The binder covers a surface of its target made of short helical stretches, the edge of a strand and an adjoining loop, with acidic and amide side chains set among hydrophobic ones. The target is a tRNA-splicing endonuclease subunit Sen15 domain-containing protein from Cunninghamellaceae, possibly just one domain of it, and the binder is an antibody Fv. All structures and changes in binding described here are computed predictions, not laboratory measurements.

Target sequence: MSALLTSQYNNVQTLALQFPETSALILQVYQDLALNKQWKTIQPISIPDLQTCVLHCREPGSDWLVIVPIRHDQELSLNKITQTFGILENTQLAENIPFKKLTFGIVARDSTVLYYHISKDLVPPKEH

Starting Fv: VH: QVQLQQPGTDLVKPGASVKLSCKASGYSSPVIILHWVKQRPGQGLEWIGNIILNNGRTNQNEKFKNKATLTVDKSSSTAYMHLSSLTSEDSAVYYCAIRKGRTSYWGQGTTLTVSS VL: DIVMTQSQKFMSTSVGDRVSVTCKASQNVNIMLAWYQQKPGQSPKALIYSANSRYSGVPDRFTGSGSGTDFTLTISDVQSEDLTEYFCEQTQSYPLTFGGGTKLEIK

Backbone model:
Amino acid sequence: MSALLTSQYNNVQTLALQFPETSALILQVYQDLALNKQWKTIQPISIPDLQTCVLHCREPGSDWLVIVPIRHDQELSLNKITQTFGILENTQLAENIPFKKLTFGIVARDSTVLYYHISKDLVPPKEH
Amino acid sequence: QVQLQQPGTDLVKPGASVKLSCKASGYSSPVIILHWVKQRPGQGLEWIGNIILNNGRTNQNEKFKNKATLTVDKSSSTAYMHLSSLTSEDSAVYYCAIRKGRTSYWGQGTTLTVSS
Amino acid sequence: DIVMTQSQKFMSTSVGDRVSVTCKASQNVNIMLAWYQQKPGQSPKALIYSANSRYSGVPDRFTGSGSGTDFTLTISDVQSEDLTEYFCEQTQSYPLTFGGGTKLEIK
Repeated sequence: MSALLTSQYNNVQTLALQFPETSALILQVYQDLALNKQWKTIQPISIPDLQTCVLHCREPGSDWLVIVPIRHDQELSLNKITQTFGILENTQLAENIPFKKLTFGIVARDSTVLYYHISKDLVPPKEH
Repeated sequence: QVQLQQPGTDLVKPGASVKLSCKASGYSSPVIILHWVKQRPGQGLEWIGNIILNNGRTNQNEKFKNKATLTVDKSSSTAYMHLSSLTSEDSAVYYCAIRKGRTSYWGQGTTLTVSS
Repeated sequence: DIVMTQSQKFMSTSVGDRVSVTCKASQNVNIMLAWYQQKPGQSPKALIYSANSRYSGVPDRFTGSGSGTDFTLTISDVQSEDLTEYFCEQTQSYPLTFGGGTKLEIK
């Protein structure tokens, strides 16, 4: 692993260690993006209100994404997706305002990562 | 438009407790994260913690874990901060704040004075 | 905790000038940096989020820049109402932390 990749990995690991239950997932998704897909822009963002770290990143030639690492056996209810959207909307990442797209990085048992994109059109808004 | 209503002042005795309120209205987001911030005279701003209005979940600055307790009454959309064992160090202006999209909303602040 | 340092507590300027307020984080906060204005006796008013994005209703003369650890708020064409206090805040990690403030004064 190059010195630059080692430094980037250590930065992601430092933030991920704040969340021991998801730290391995965060690092697996980071490694898939950085090493397998060779994305160059991957920013780890601590989201304590989600009890995890997310990856604010860009697929080459595309818009910015916010990727939430999850396990393959983690259930995604409509309520949980709505709550995740709402919390991330409060994070105010400029490239994602208005916040219209949520991505889950699903870590399979064999350590492969699948990406599931959800747009705002599929999640009904809630009002108070 | 979002509004955050706080009482302007509160006067309490040392050793007592107080419950500060922040009523949120005019929002349509399914999730609102409300932050509490302390400002002592001549000092900077300190983050106390936050509460998610729709489920009551909190994150709190460790510095305040034995001083402040954050709750919410969902039916009235009112956040509360309970401050215990008051001393003169607790005399400050206390703000509530919400950030969402390209906007930020701050209450007017409650000036708490701890004096005999 | 991430310490936010505004090394200049006071800065003198004149109406019409350009002034820059600096903020340094004790560790990398990426782009998660906000700027606030506070007038005496008032609540803070948010100016900038994500290092360089203006909140709605904030005049173009306020510009944020920087990433990582070094950040700057620049005020072009200073107006008399701008002669007040400015704070930075990192929003990367809890606890959220603020700079000590920089007060702009008439020269």

Numbering runs sequentially along each chain rather than following an antibody scheme. Binder residues are marked heavy or light, and all others belong to the target. Each variant is built on and compared with the parent sequence, the best design up to that point.

Heavy p.Asn50Phe is predicted to be severely damaging. In the parent sequence, this CDR-H2 asparagine hydrogen-bonds to target Asp49, as do heavy Asn59 and light Tyr94. The variant yields no reliable binding pose, so its contacts are unknown. Phenylalanine cannot replace the bond, and probably sets a bulky nonpolar ring against a carboxylate that needs polar partners.

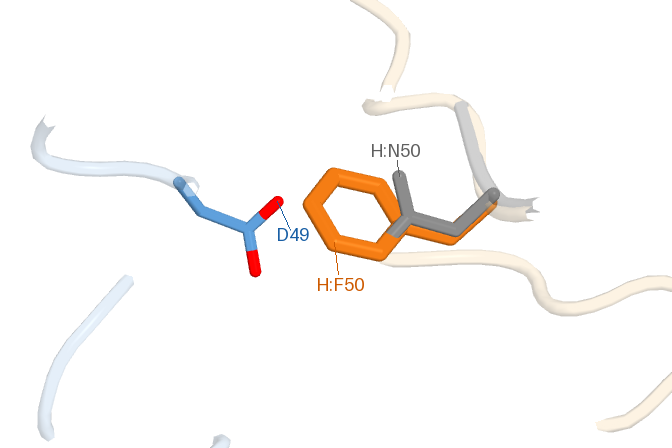
Heavy p.Asn50Phe laid onto the parent pose beside target Asp49, with the old side chain gray, the new one orange and the target blue. The close-ups each come from a single predicted structure, whose polar contacts are dashed; the text follows the consensus of the predictions, so the two can differ.

With heavy p.Val31Tyr + p.Ile33Asn, predicted binding is much weaker. Both positions lie in CDR-H1. Heavy Val31 rests against target Gln83, Gly86 and Ile87 and bonds to Asn90 through its backbone, while heavy Ile33 lies against Asp49 and Asn90. Again the complex cannot be placed with confidence. Tyrosine may be too large for the helix face, and asparagine gives up hydrophobic surface, but the two effects cannot be separated.

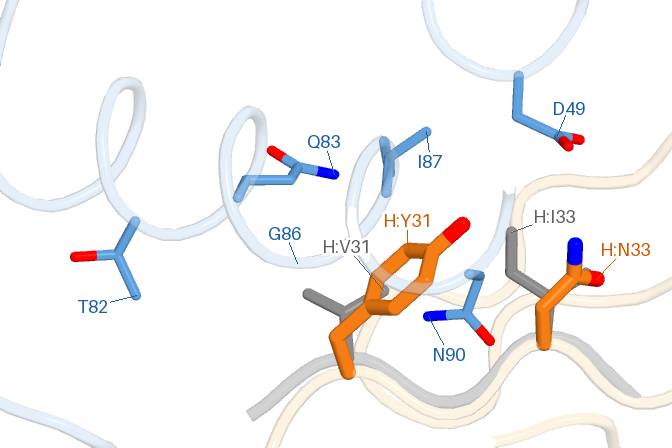
Heavy p.Val31Tyr + p.Ile33Asn laid onto the parent pose, with target Asp49, Gln83, Gly86, Ile87 and Asn90.

Heavy p.Ile33Tyr, on its own, comes out far behind in the prediction. The isoleucine's contacts with target Asp49 and Asn90 give way to a model with no dependable pose. A plausible reading is that this space suits a compact aliphatic side chain and cannot take a long, rigid ring.

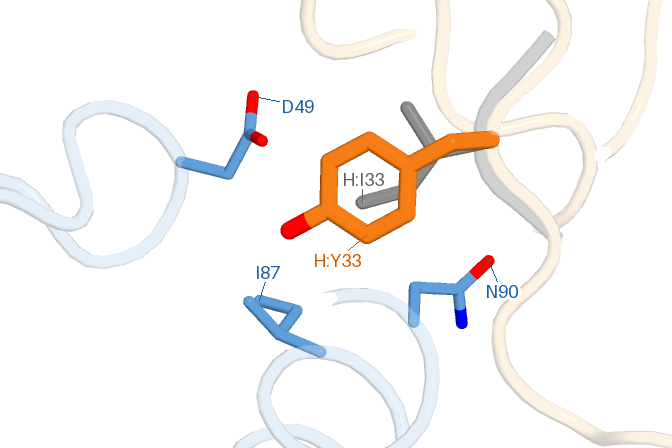
Heavy p.Ile33Tyr laid onto the parent pose near target Asp49, Ile87 and Asn90.

The pair light p.Ser53Asn + p.Gln92Met is predicted to be very harmful. Light Ser53 in CDR-L2 only grazes target Ala94, and its replacement finds no lasting partner. Light Gln92 in CDR-L3 brushes Leu15 and Pro44 to Ser46, whereas methionine lies against Gln43 and makes a backbone hydrogen bond to target Gln92. The Fv shifts, and light Asn30 also reaches Gln43, but heavy Pro30 leaves Thr82, and heavy Arg99 and heavy Gly101 lose their hold on target Gln92. The new light-chain contacts seem a poor exchange for these losses.

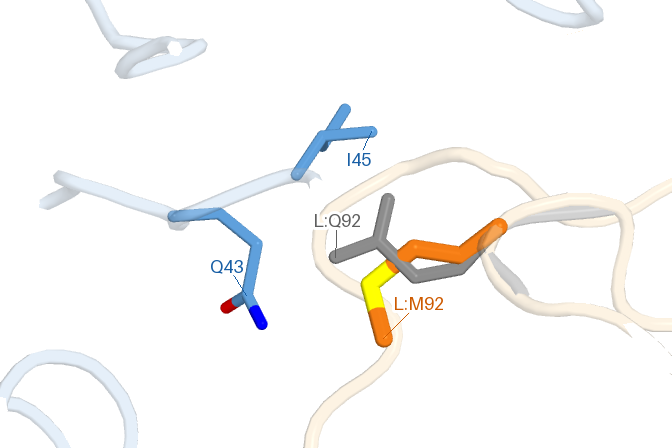
Light p.Gln92Met near target Gln43 and Ile45, with the old binder laid onto the new pose.

Heavy p.Asn50Gln + light p.Tyr49Trp also falls far behind the parent sequence in the prediction. Glutamine keeps the amide but adds a methylene, and no longer bonds to target Asp49. Light Tyr49, a framework residue, lies against target Gln92, Ala94 and Ile97, while tryptophan merely skims Gln92, Glu95 and Asn96. The pose moves, heavy Ile33 and light Tyr94 stop packing against Asp49, and heavy Thr103 loses its backbone bond to target Gln92. Either mutation could be responsible, although both replacements of heavy Asn50 fit a need for a short polar side chain there.

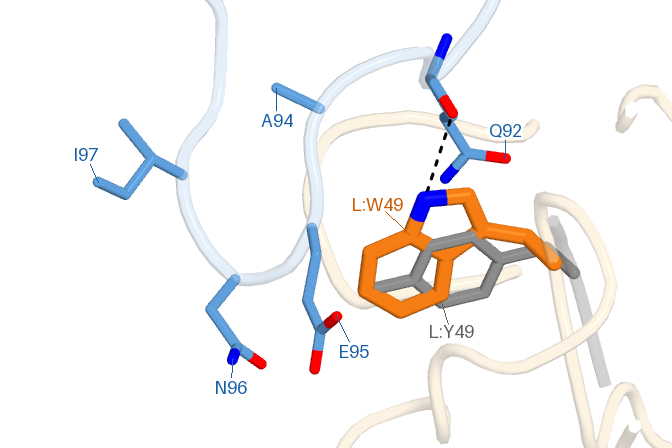
Light p.Tyr49Trp with target Gln92 and Ala94 to Ile97.

Heavy p.Ile32Met is predicted to be tolerated, with no clear gain, and is not retained. This CDR-H1 isoleucine has only a marginal contact with target Asn90, and methionine has no persistent one. Although it sits between two interface residues, the position appears to contribute little directly.

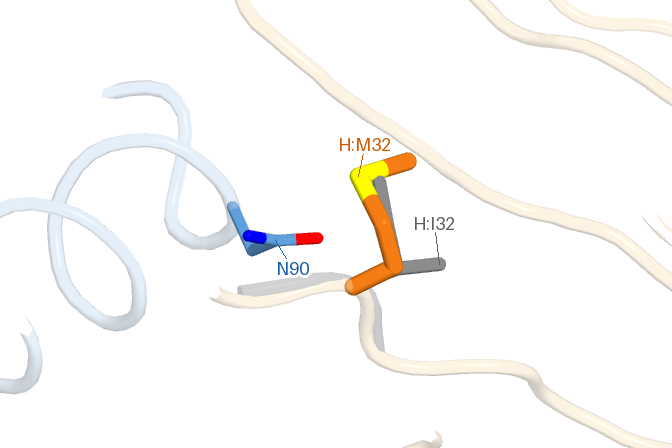
Heavy p.Ile32Met near target Asn90.

Light p.Asn30Gln + p.Tyr49Arg is predicted to be advantageous and becomes the parent sequence. In CDR-L1, glutamine gives up the asparagine's hydrogen bond to the backbone of target Pro44. At light position 49, the tyrosine's packing is traded for an arginine that lies against target Glu95 and forms a salt bridge with it. Light Thr91 gains contact with target Gln92, while heavy Gly101, heavy Thr103 and light Tyr55 lose their hydrogen bonds to that residue. Charge pairing is the likeliest source of the gain, though neither mutation is tested alone.

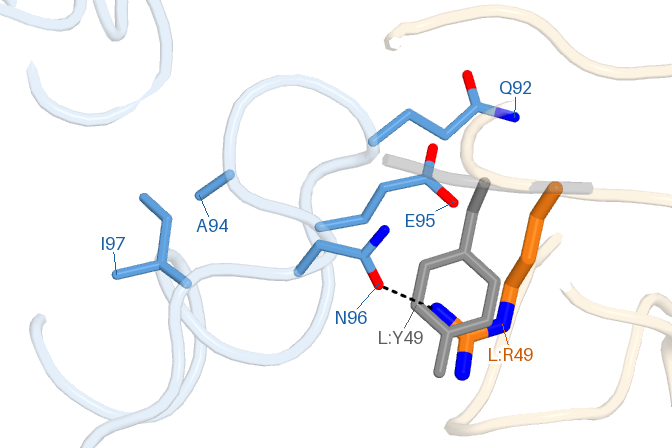
Light p.Tyr49Arg with target Gln92, Ala94, Glu95, Asn96 and Ile97.

Predicted binding is far weaker for heavy p.Val31Ile + p.His35Arg, which produces no trustworthy pose. Isoleucine adds one carbon where the valine meets target Gln83, Gly86 and Ile87. Heavy His35, at the end of CDR-H1, scarcely reaches target Gln92, and arginine brings length and charge to a position usually near the junction of the two variable domains. Crowding at either site could explain the result.

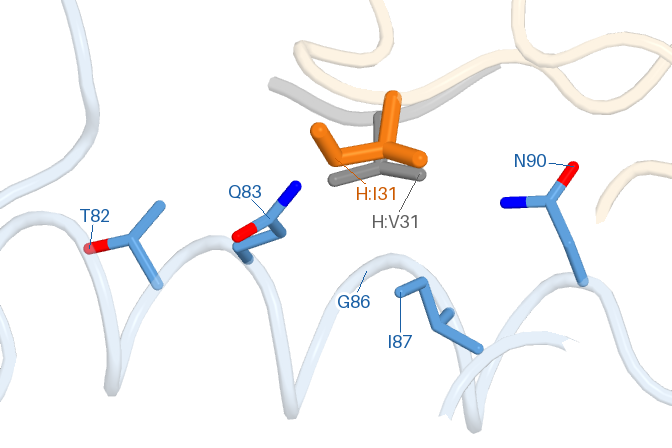
Heavy p.Val31Ile with target Thr82, Gln83, Gly86, Ile87 and Asn90.

Heavy p.Arg99Lys is predicted to be harmless but no better, so arginine stays. This CDR-H3 residue rests on target Gln92, whereas lysine makes only glancing contact with Asn90 and Gln92. The guanidinium group's packing therefore seems dispensable, at least when a long, positive side chain remains.

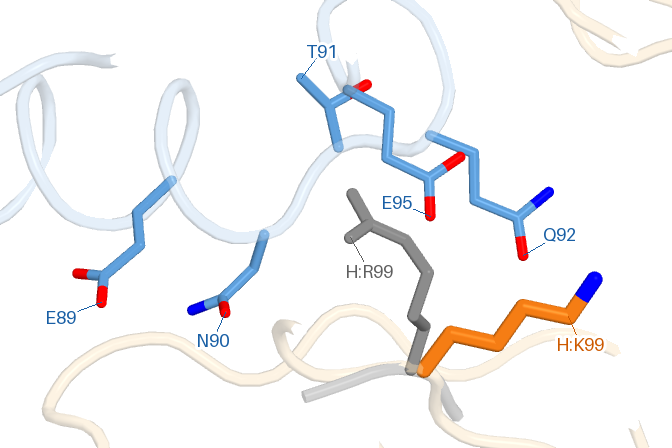
Heavy p.Arg99Lys beside target Glu89 to Gln92 and Glu95.

The prediction puts heavy p.Pro30Gln + p.Asn55Arg a long way behind. Heavy Pro30 in CDR-H1 contacts target Thr82 and Lys126, and heavy Asn55 in CDR-H2 lightly touches Gln83. No convincing pose survives. Removing proline may loosen its loop, and arginine may be too long beside the helix, but the pair does not distinguish these possibilities.

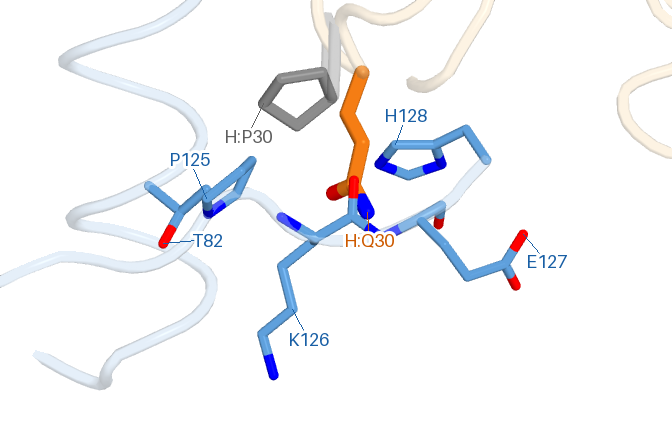
Heavy p.Pro30Gln laid onto the parent pose, with target Thr82 and Pro125 to His128.

The single mutation heavy p.Pro30Leu is predicted to be highly damaging, and likewise leaves the pose unresolved. Leucine could in principle offer hydrophobic surface to target Thr82 and Lys126, as proline does. Taken with the glutamine variant, this suggests that proline's compact shape or its restraint of the backbone matters more than hydrophobicity.

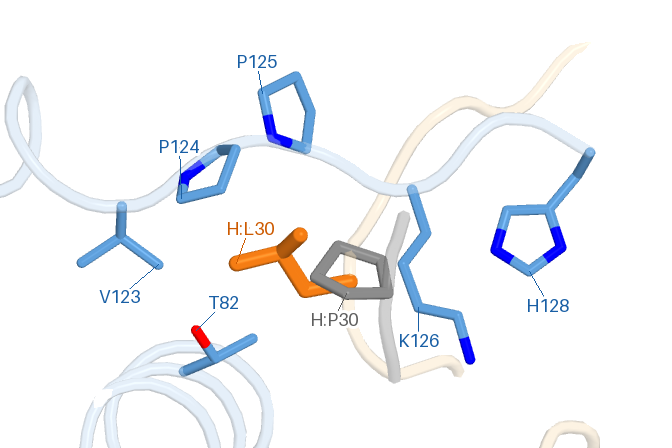
Heavy p.Pro30Leu with target Thr82, Val123 to Lys126 and His128.

Heavy p.Ser29Tyr weakens predicted binding greatly. In the current parent sequence, this CDR-H1 serine hydrogen-bonds to target Asn90, whereas tyrosine makes no stable contact. Heavy Lys100 gains packing against Glu89 and light Gln30 bonds to the backbone of Pro44, but these do not compensate. The ring probably cannot put its hydroxyl where the small serine does.

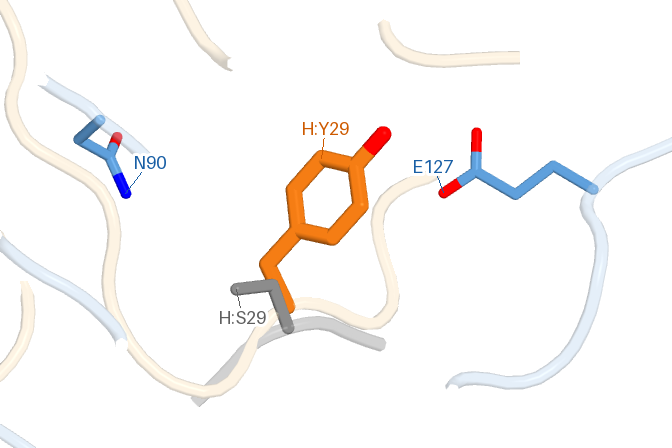
Heavy p.Ser29Tyr with target Asn90 and Glu127.

Light p.Thr91Tyr comes out ahead in the prediction and is carried forward as the parent sequence. The CDR-L3 threonine packs only against target Gln92. Tyrosine keeps that contact, extends across Glu95 and hydrogen-bonds to it, although heavy Pro30 loses contact with Lys126. The loop apparently has room for a ring here, and the hydroxyl gives Glu95 a further polar partner alongside light Arg49.

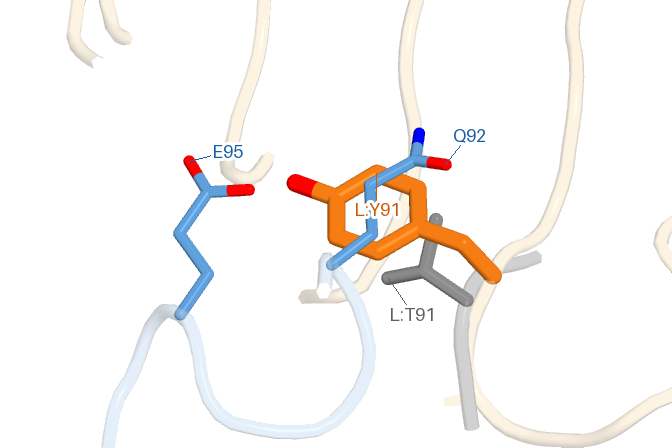
Light p.Thr91Tyr with target Gln92 and Glu95.

Light p.Met32Leu leaves predicted binding essentially unchanged and is not adopted. The CDR-L1 methionine lies against target Leu93 and Asn96, and the shorter leucine reaches only Asn96. Heavy His35 gains a hydrogen bond to target Gln92 while light Ser50 loses one to Asn96, so the changes may roughly cancel.

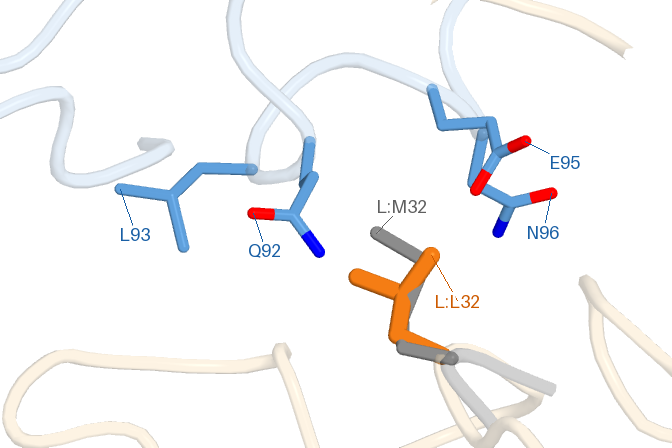
Light p.Met32Leu with target Gln92, Leu93, Glu95 and Asn96.

Heavy p.Val31Ala is predicted to be strongly harmful. Alanine still meets target Gln83, Gly86 and Ile87, and even restores a backbone hydrogen bond to Asn90 that the current parent sequence lacks, while heavy Ile33 regains contact with Asp49. These contacts do not explain the decline. Alanine may simply fill the space less well, and together with the larger replacements, both tested in pairs, it hints at a narrow size preference.

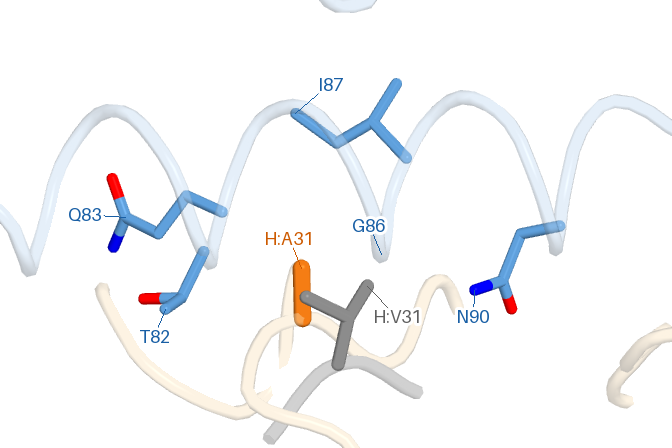
Heavy p.Val31Ala with target Thr82, Gln83, Gly86, Ile87 and Asn90.

The best design overall carries light p.Asn30Gln + p.Tyr49Arg + p.Thr91Tyr on an unchanged heavy chain. Its interface is modelled with confidence, and its predicted binding is stronger than that of the starting Fv.

Final Fv: VH: QVQLQQPGTDLVKPGASVKLSCKASGYSSPVIILHWVKQRPGQGLEWIGNIILNNGRTNQNEKFKNKATLTVDKSSSTAYMHLSSLTSEDSAVYYCAIRKGRTSYWGQGTTLTVSS VL: DIVMTQSQKFMSTSVGDRVSVTCKASQNVQIMLAWYQQKPGQSPKALIRSANSRYSGVPDRFTGSGSGTDFTLTISDVQSEDLTEYFCEQYQSYPLTFGGGTKLEIK

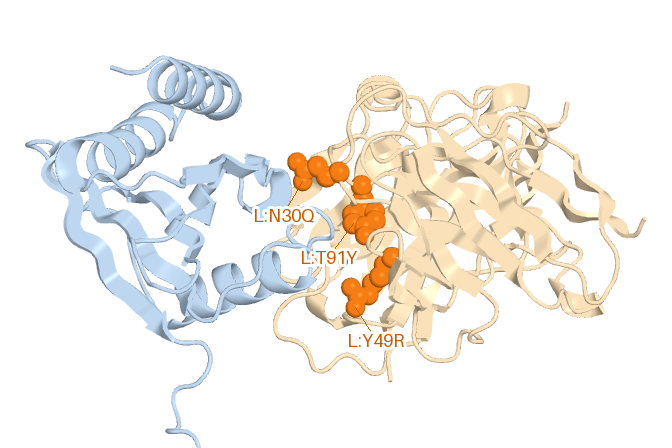
The whole final complex, with the target pale blue, the binder pale orange and the side chains that differ from the start shown as orange spheres.

Against this target, the predictions favor compact side chains facing the helices and longer polar ones reaching into the loop. Target Asp49 is best met by hydrogen-bond donors, namely heavy Asn50, heavy Asn59 and light Tyr94, with heavy Arg57 bonding to nearby Gln51. The stretch from Gln83 to Thr91 suits the branched aliphatic heavy Val31, heavy Ile33 and heavy Ile52, with heavy Asn55 bonding to Gln83. Heavy Ser29 and heavy Pro30 are best kept too, though neither is among the final model's main contacts. In the loop, target Glu95 is favorably paired with the positive charge of light Arg49 and the hydroxyls of light Tyr91 and light Ser50, and light Tyr91 also covers target Gln92. Conservative exchanges appear acceptable at heavy positions 32 and 99 and light position 32. The predictions argue against aromatic rings at heavy positions 29, 33 and 50, against replacing heavy Pro30 or resizing heavy Val31, and against new peripheral contacts that draw the Fv out of its pose.